Client: This site on a phage integrase SAM-like domain-containing protein from Bacteroidales mixes greasy helical surfaces with many arginines and lysines. How does a very acidic minibinder cover the grease while accommodating the charges?

Target: MNEDLVFSDYARKHIDRMIDRGQERNAKNYQLALQHMERYFGTTKVKFAQLTSINVNKWVATLSGTARAKEMYPICIRQIFRAAIDELNDYDNGIIRVKTNPWGKVKIPAADRPNKKAITAEACRAFFAAPLPESKMIDPLPELGRDVAMMSLCLAGMNTIDIFNLCKEDYHGGIIHYKRAKTTRTRTDDAYIEMRVPEVIKPLFEKYRAGEHTDRLFRFCDRFSTSDSFCANVNTGIK

Starting binder: NDDDDDDDSEINEVRKALIEFLSEYNGDEDDDDYDDDDDDGGEAAFLIMEILEEYQDLILELAKEYLEKQKKNQ

The predicted pose of the binder on its target:
């Protein structure tokens, strides 16, 4: 007999306990993840039985249109699910309320680094407003790093390897049409991302526009022979 | 001169977060089913993603300020 445990109800209790422990920022992330998943399932009463590997993978696939949700939201839901297993199952006494664990077949992007200080919009503003070191070099790395970071922020977080690889044919009428880098392509059925370039950063596109000798959109390929070298030097310039 | 490190420390945290955010792509890794991180690290990258979604207008204001400065320096 299958039990109709409601994941959403457990999740709300879990989140309330996080808030009670003073973990309000993390609780917001869990709340956003829960709300997105409930919207996908069409109910505020998502049952544990509905969270199969197939259904979870389908929900995760819908996150491709956001920069942040595709990695963090599944992690938040998985952690709640695991907490439910730990709390509601008592294997010593043969009590198994949560009968499945779908997460072994769900691919979730890796969480990277813990223990960062909070980053505020004001700190970001200070970074971009700070004076650049004077340099007699052409295209100094600190300026390059900030320019590329600004491109990425304004292009919904387009990573540096995708920026390096953009071709002139990808950019028409103020819109970029591109496929994410190779690791992204293996999880999609050739999904393209369509992105409008904000008017405010079009001067950066002209500043780095490539000449006629290449199909690339930007001249980064003239200075750096590989995308890895470009990414490393952008990071050096940001340091 | 080292006493100004606190202000530079906030900017240095932005630098670290941007580097981690921009470096999340590892070009030689295959898509796979290996265990991903359960430790939910990557708070800096996650915070930047949160800013991208919630503060889009602020990002565009930052871009305007930044590029107006570059225009004057040219």
């Amino acid at each position: 007999m299958n039990e109709d445990l409601v994941f959403s109800d457990y999740a709300r209790k879990h989140i309330d306990r996080m808030i009670d422990r003073g973990q309000e920022r993390n609780a917001k992330n869990y709340q956003l993840a829960l709300q997105h998943m409930e919207r996908y399932f069409g109910t505020t009463k998502v049952k544990f039985a509905q969270l199969t590997s197939i259904n979870v993978n389908k929900w995760v696939a819908t996150l491709s249109g956001t920069a942040r949700a595709k990695e963090m939201y599944p992690i938040c839901i998985r952690q709640i699910f695991r907490a439910a297993i730990d709390e509601l199952n008592d294997y010593d006494n043969g009590i198994i309320r949560v009968k499945t664990n779908p997460w072994g077949k769900v691919k979730i992007p890796a969480a990277d680094r813990p223990n960062k200080k909070a980053i505020t919009a004001e700190a970001c503003r200070a970074f971009f407003a700070a004076p650049l070191p004077e340099s007699k070099m052409i295209d100094p790395l600190p300026e390059l790093g900030r320019d590329v970071a600004m491109m990425s922020l304004c292009l919904a977080g387009m990573n540096t390897i995708d920026i390096f690889n953009l071709c002139k044919e990808d950019y028409h009428g103020g819109i970029i049409h591109y496929k994410r880098a190779k690791t992204t392509r293996t999880r999609t059925d050739d999904a393209y991302i369509e992105m409008r370039v904000p008017e405010v950063i079009k001067p950066l596109f002209e500043k780095y526009r490539a000449g006629e000798h290449t199909d690339r959109l930007f001249r980064f390929c003239d200075r750096f022979s590989t995308s890895d070298s470009f990414c490393a030097n952008v990071n050096t310039g940001i340091k | 001169n080292d006493d100004d490190d606190d202000d530079d420390s906030e900017i240095n945290e932005v630098r670290k977060a941007l580097i981690e955010f921009l470096s999340e792509y590892n070009g030689d890794e295959d898509d796979d089913d290996y265990d991903d991180d359960d430790d939910d690290g990557g708070e800096a990258a996650f915070l930047i993603m949160e800013i991208l979604e919630e503060y889009q207008d602020l990002i565009l204001e930052l871009a305007k300020e930044y590029l107006e400065k570059q225009k004057k320096n040219q």

Consultant: That depends on where each side chain lands. The structures here are computed, and every effect on binding is a prediction from a modelled interface, not a measurement.

Client: Take the binder's glutamate 20 to aspartate with leucine 67 to asparagine.

Consultant: Predicted affinity decreases, so the start remains the working design. Glu20, in helix 1, only grazes the target, whereas Leu67, in helix 3, rests on the target's Val200, Ile201 and Leu204. The mutant has no reliable pose, but polar asparagine probably suits that greasy patch poorly.

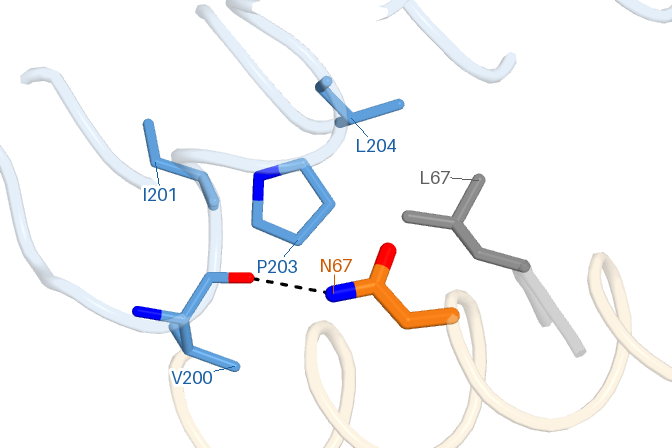
Leucine 67 to asparagine, with the old side chain gray, the new one orange, and the target's Val200, Ile201, Pro203 and Leu204 blue. The close-ups each come from a single predicted structure, whose polar contacts are dashed; the description keeps to bonds found in a majority of the models.

Client: What about aspartate 37 to glutamate with glutamate 53 to arginine?

Consultant: Predicted affinity is about the same, though the binder shifts. Neither loop position 37 nor position 53 in helix 2 holds a steady contact before or after, which may be why a charge reversal is tolerated.

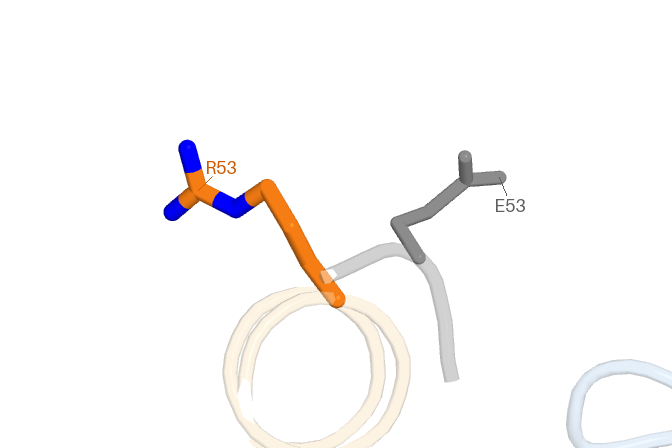
Glutamate 53 to arginine, with the old binder overlaid on the new pose and no target residue near enough to draw.

Client: And glutamate 29 to isoleucine with lysine 64 to arginine?

Consultant: Predicted affinity hardly moves. Loop position 29, previously without a partner, just brushes the target's Lys28. In helix 3, arginine lies against the target's Val200 as lysine does, presumably using its similar hydrocarbon stem.

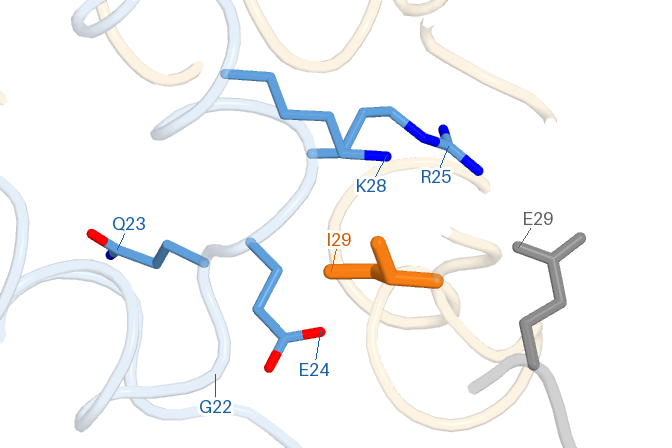
Glutamate 29 to isoleucine, near the target's Arg25 and Lys28, with the old binder overlaid on the new pose.

Client: How does tyrosine 25 to phenylalanine fare with glutamate 43 to lysine?

Consultant: Predicted affinity stays level. The pose shifts, loop position 25 leaves the target's Asn159, and position 43 in helix 2 trades the target's Lys116 for Arg68 and Arg113. The binder's Glu53 gains a hydrogen bond to the target's Tyr30, so gains and losses may cancel.

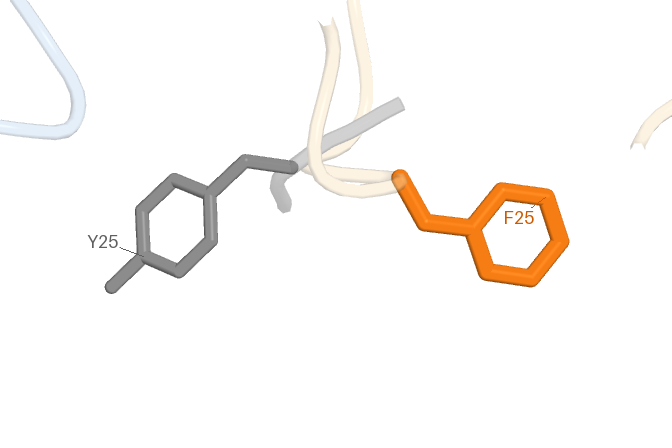
Tyrosine 25 to phenylalanine, with the old binder overlaid on the new pose and no target residue within drawing range.

Client: Suppose we pair glutamate 20 to lysine with lysine 64 to glutamine.

Consultant: There is no real change in predicted affinity. In a shifted pose, position 20 loses its faint contact with the target's Arg113 and Lys116, while Gln64 still meets the target's Val200. Neither original charge seems essential.

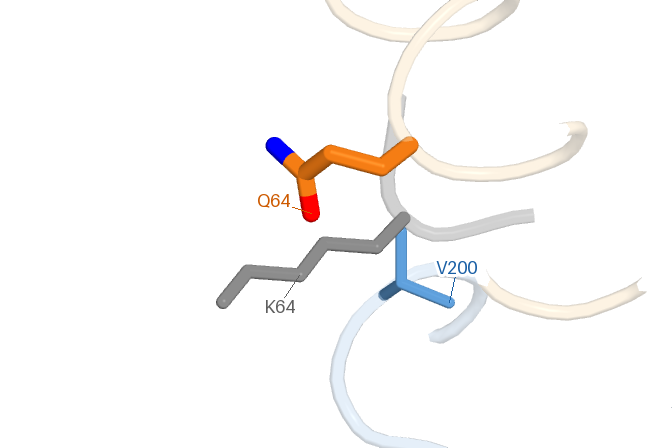
Lysine 64 to glutamine, beside the target's Val200.

Client: What does glutamate 24 to glycine do with leucine 60 to isoleucine?

Consultant: Predicted affinity increases, and this becomes the working design. In helix 3, Ile60 keeps leucine's contact with the target's Pro198 and adds Val200. Loop position 24, formerly free, skims the target's Arg25 and Asn159. As the binder shifts, its Phe21 gains the target's Ser152 and Leu153 plus a backbone hydrogen bond to Arg25, while its Ser23 loses a bond to the target's Asn235. Glycine's flexibility may allow this resettling, but either replacement could be responsible.

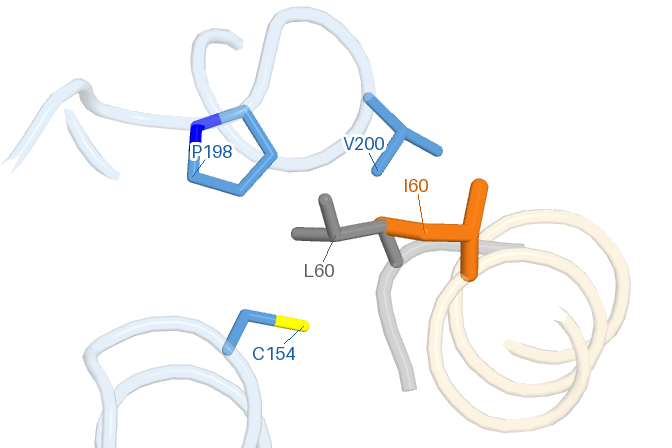
Leucine 60 to isoleucine, with the target's Cys154, Pro198 and Val200.

Client: Now glycine 41 to valine with tyrosine 66 to isoleucine?

Consultant: Predicted affinity decreases sharply, and no dependable pose emerges. In helix 3, Tyr66 lies against the target's Phe128, Arg146 and Met150 and hydrogen-bonds to Asp147. Isoleucine has neither the ring nor the hydroxyl for that job. Valine could also strain the loop where Gly41 grazes the target's Arg68.

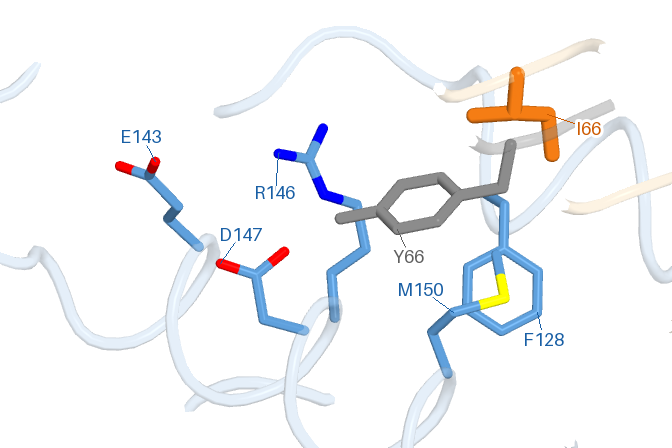
Tyrosine 66 to isoleucine, with the target's Phe128, Arg146, Asp147 and Met150.

Client: Consider alanine 63 to tyrosine with lysine 69 to valine, both in helix 3.

Consultant: A large decrease in predicted affinity follows, with the pose uncertain. Ala63 fits against the target's Met150 and Val200, where tyrosine probably lacks room. Valine also cannot make Lys69's hydrogen bond to the backbone of the target's Ala129.

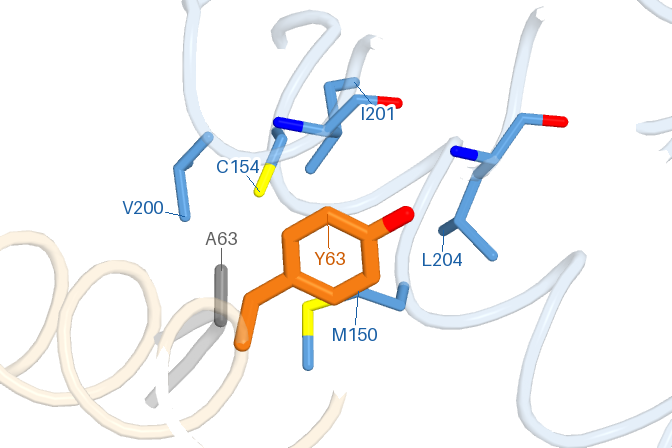
Alanine 63 to tyrosine, overlaid on the earlier pose, with the target's Met150, Cys154 and Val200.

Client: And isoleucine 19 to leucine with lysine 64 to leucine?

Consultant: Predicted affinity decreases steeply, and the mutant cannot be placed reliably. Ile19, in helix 1, sits against the target's Asn235, Ile238 and Lys239, where its branching may matter. Alternatively, position 64, beside the target's Val200, may need the polar tip that lysine, arginine and glutamine share.

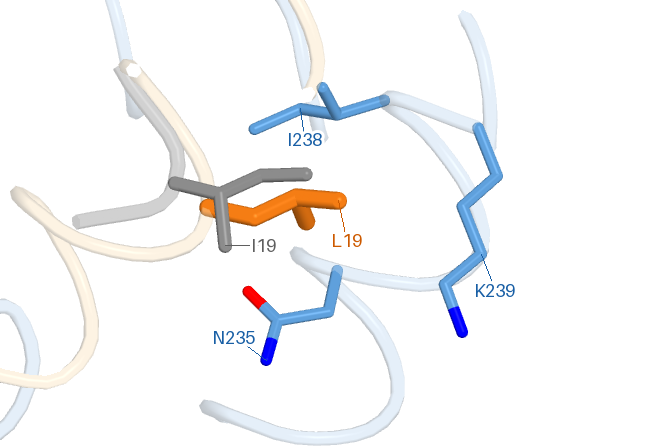
Isoleucine 19 to leucine, with the target's Asn235, Ile238 and Lys239.

Client: What of aspartate 40 to glutamate with glutamate 53 to aspartate?

Consultant: Predicted affinity is essentially unchanged. Loop position 40 loses a glancing contact with the target's Arg113. The shorter Asp53 gives up a salt bridge to the target's Arg21 but keeps a hydrogen bond to Asn26 and adds one to Gln23, apparently an even exchange.

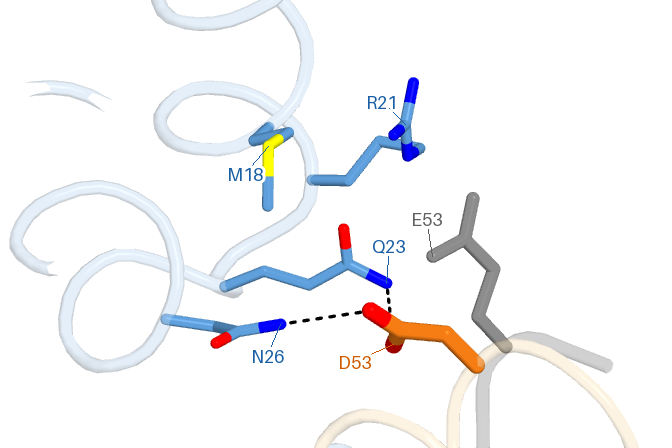
Glutamate 53 to aspartate, with the target's Arg21, Gln23 and Asn26.

Client: How about tyrosine 25 to leucine with phenylalanine 46 to tyrosine?

Consultant: Here predicted affinity decreases. Phe46, in helix 2, nestles among the target's Asn26, Asn29, Met72, Ile75 and Cys76, but tyrosine meets only Arg68, perhaps because its hydroxyl is hard to bury. Leu25 reaches the target's Asn159, yet the shifted pose costs the binder's Phe21 its recently gained contacts.

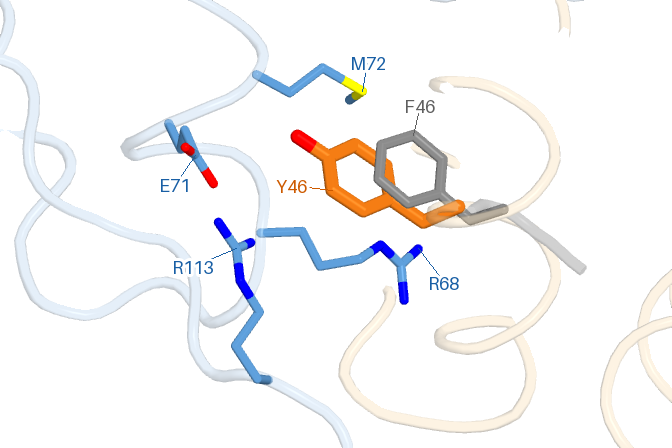
Phenylalanine 46 to tyrosine, with the target's Arg68, Glu71, Met72 and Arg113, and the old binder overlaid on the new pose.

Client: Take glutamate 13 to tyrosine with aspartate 32 to glutamate.

Consultant: The pair increases predicted affinity and enters the working design. In helix 1, Glu13 only skims the target, while Tyr13 lies against the target's Lys116, plausibly ring against hydrocarbon stem. The binder's Glu54 gains a salt bridge to the target's Lys117. However, loop position 32 loses its bridge to the target's Arg39, and some packing on Ile119 goes, so the contacts only partly explain the gain.

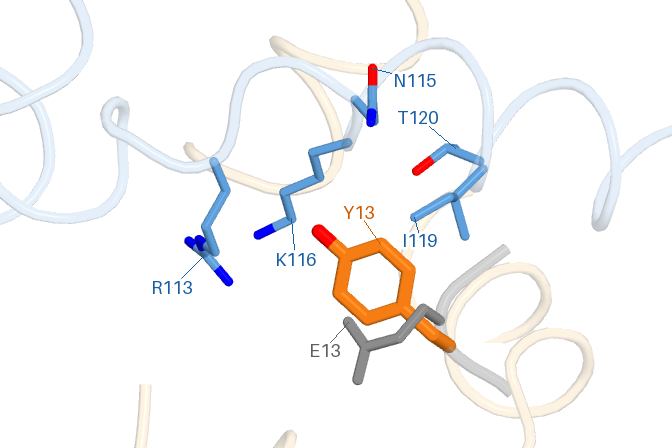
Glutamate 13 to tyrosine, with the target's Arg113, Asn115, Lys116 and Ile119.

Client: What happens with aspartate 31 to isoleucine and leucine 67 to lysine?

Consultant: Predicted affinity decreases greatly, leaving no trustworthy pose. Asp31, in the loop, has no steady partner, so the likelier cause is a charge facing the target's Val200, Ile201 and Leu204. That fits the asparagine mutant, though neither isolates position 67.

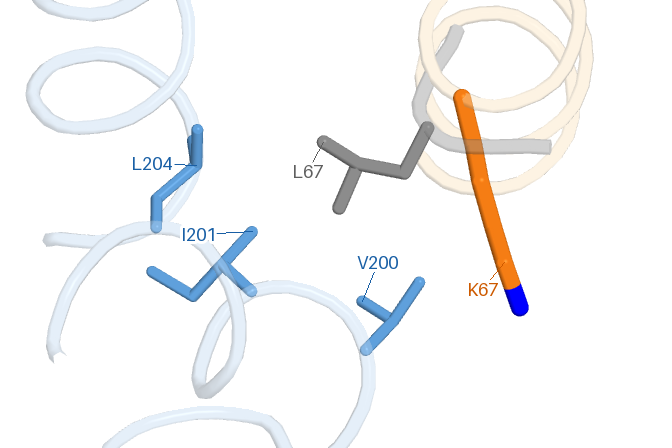
Leucine 67 to lysine, overlaid on the earlier pose, with the target's Val200, Ile201 and Leu204.

Client: And arginine 15 to tyrosine with aspartate 36 to glutamate?

Consultant: The decrease in predicted affinity is large. Arg15, in helix 1, spans the target's Phe127, Ile238 and Lys239 and hydrogen-bonds to the Ile238 backbone. Tyrosine keeps only Phe127, and the binder shifts, with its Val14 and Phe21 losing contacts. Loop position 36, previously free, merely brushes the target's Thr66, so losing arginine's reach seems the likelier cause.

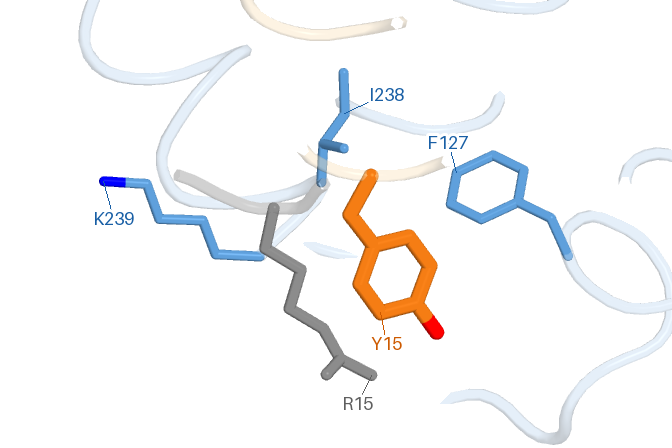
Arginine 15 to tyrosine, with the target's Phe127, Ile238 and Lys239.

Client: What about glutamate 10 to proline with leucine 62 to isoleucine?

Consultant: Predicted affinity increases, and both join the working design. In helix 3, Ile62 keeps leucine's contacts with the target's Cys124 and Arg125 and adds Phe128. Pro10 touches the target's Ile119 as glutamate does, and sits near the start of helix 1, where proline is often tolerated. The binder's Glu50 swaps hydrogen bonds for a salt bridge to the target's Arg113, while its Glu53 loses the bridge to the target's Arg21. Closer nonpolar packing may help, but the credit cannot be divided.

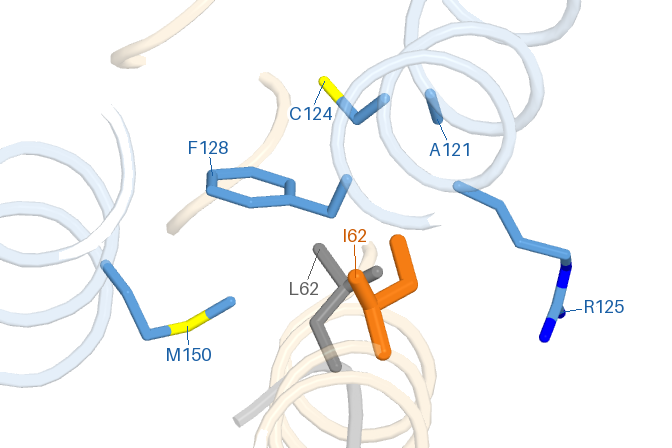
Leucine 62 to isoleucine, with the target's Cys124, Arg125 and Phe128.

Client: Consider glutamate 43 to isoleucine with isoleucine 51 to phenylalanine, both in helix 2.

Consultant: With these, predicted affinity decreases. Ile43 removes a like charge near the target's Glu71 and touches Ala111. Position 51 keeps the target's Thr120 and Ala121 but trades Lys117 for Ile119. The bulkier ring may disturb helix 1, since the binder's Tyr13 changes partners and its Pro10 and Leu18 lose contacts.

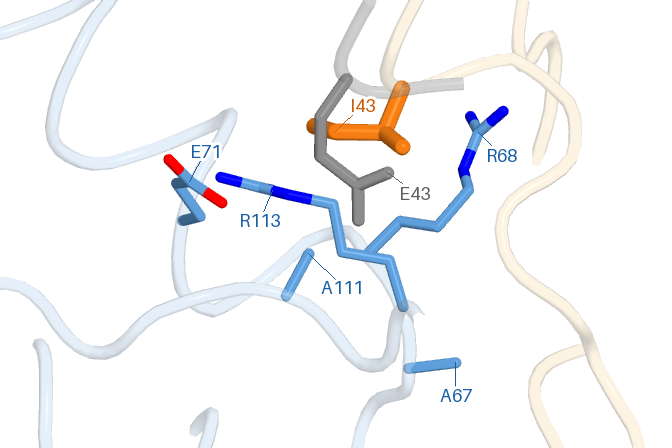
Glutamate 43 to isoleucine, with the target's Arg68, Glu71, Ala111 and Arg113.

Client: Which design comes out best, and what does this target want?

Consultant: The best carries glutamate 10 to proline, glutamate 13 to tyrosine, glutamate 24 to glycine, aspartate 32 to glutamate, leucine 60 to isoleucine and leucine 62 to isoleucine. Its predicted affinity is far above the start's, and its modelled interface is confident.

Best binder: NDDDDDDDSPINYVRKALIEFLSGYNGDEDDEDYDDDDDDGGEAAFLIMEILEEYQDLIIEIAKEYLEKQKKNQ

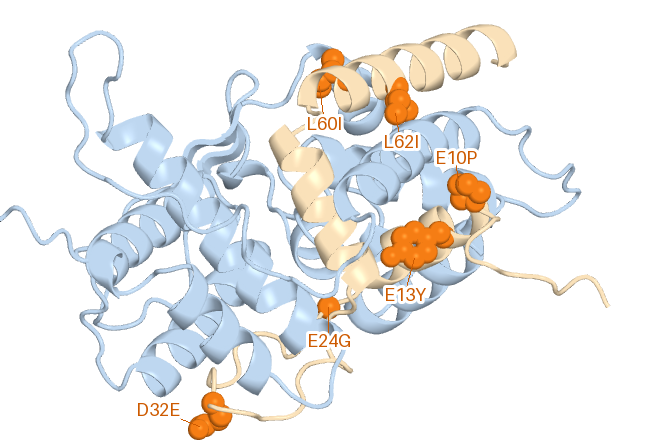
The whole final complex, with the target pale blue, the binder pale orange and side chains that differ from the start as orange spheres.

Consultant: The predictions favor closely fitted nonpolar side chains: on the binder, isoleucines at 19, 51, 60 and 62, Phe21 and Phe46, a small Ala63, and Leu67 on the target's greasy patch around Ile201. They favor hydrogen-bond donors with reach, namely the binder's Arg15 and Lys69 against the target's backbone and its Tyr66 against the target's Asp147. The binder's Glu50, Glu54, Glu61 and Glu65 answer the target's Arg113, Lys117 and Arg125, while loop acids with little contact look fairly exchangeable. Since replacements come in pairs, the cautions are inferences: avoid polar groups at binder position 67, a hydroxyl at 46, bulky rings at 51 and 63, and replacements that remove the hydrogen bonds at 15, 66 and 69.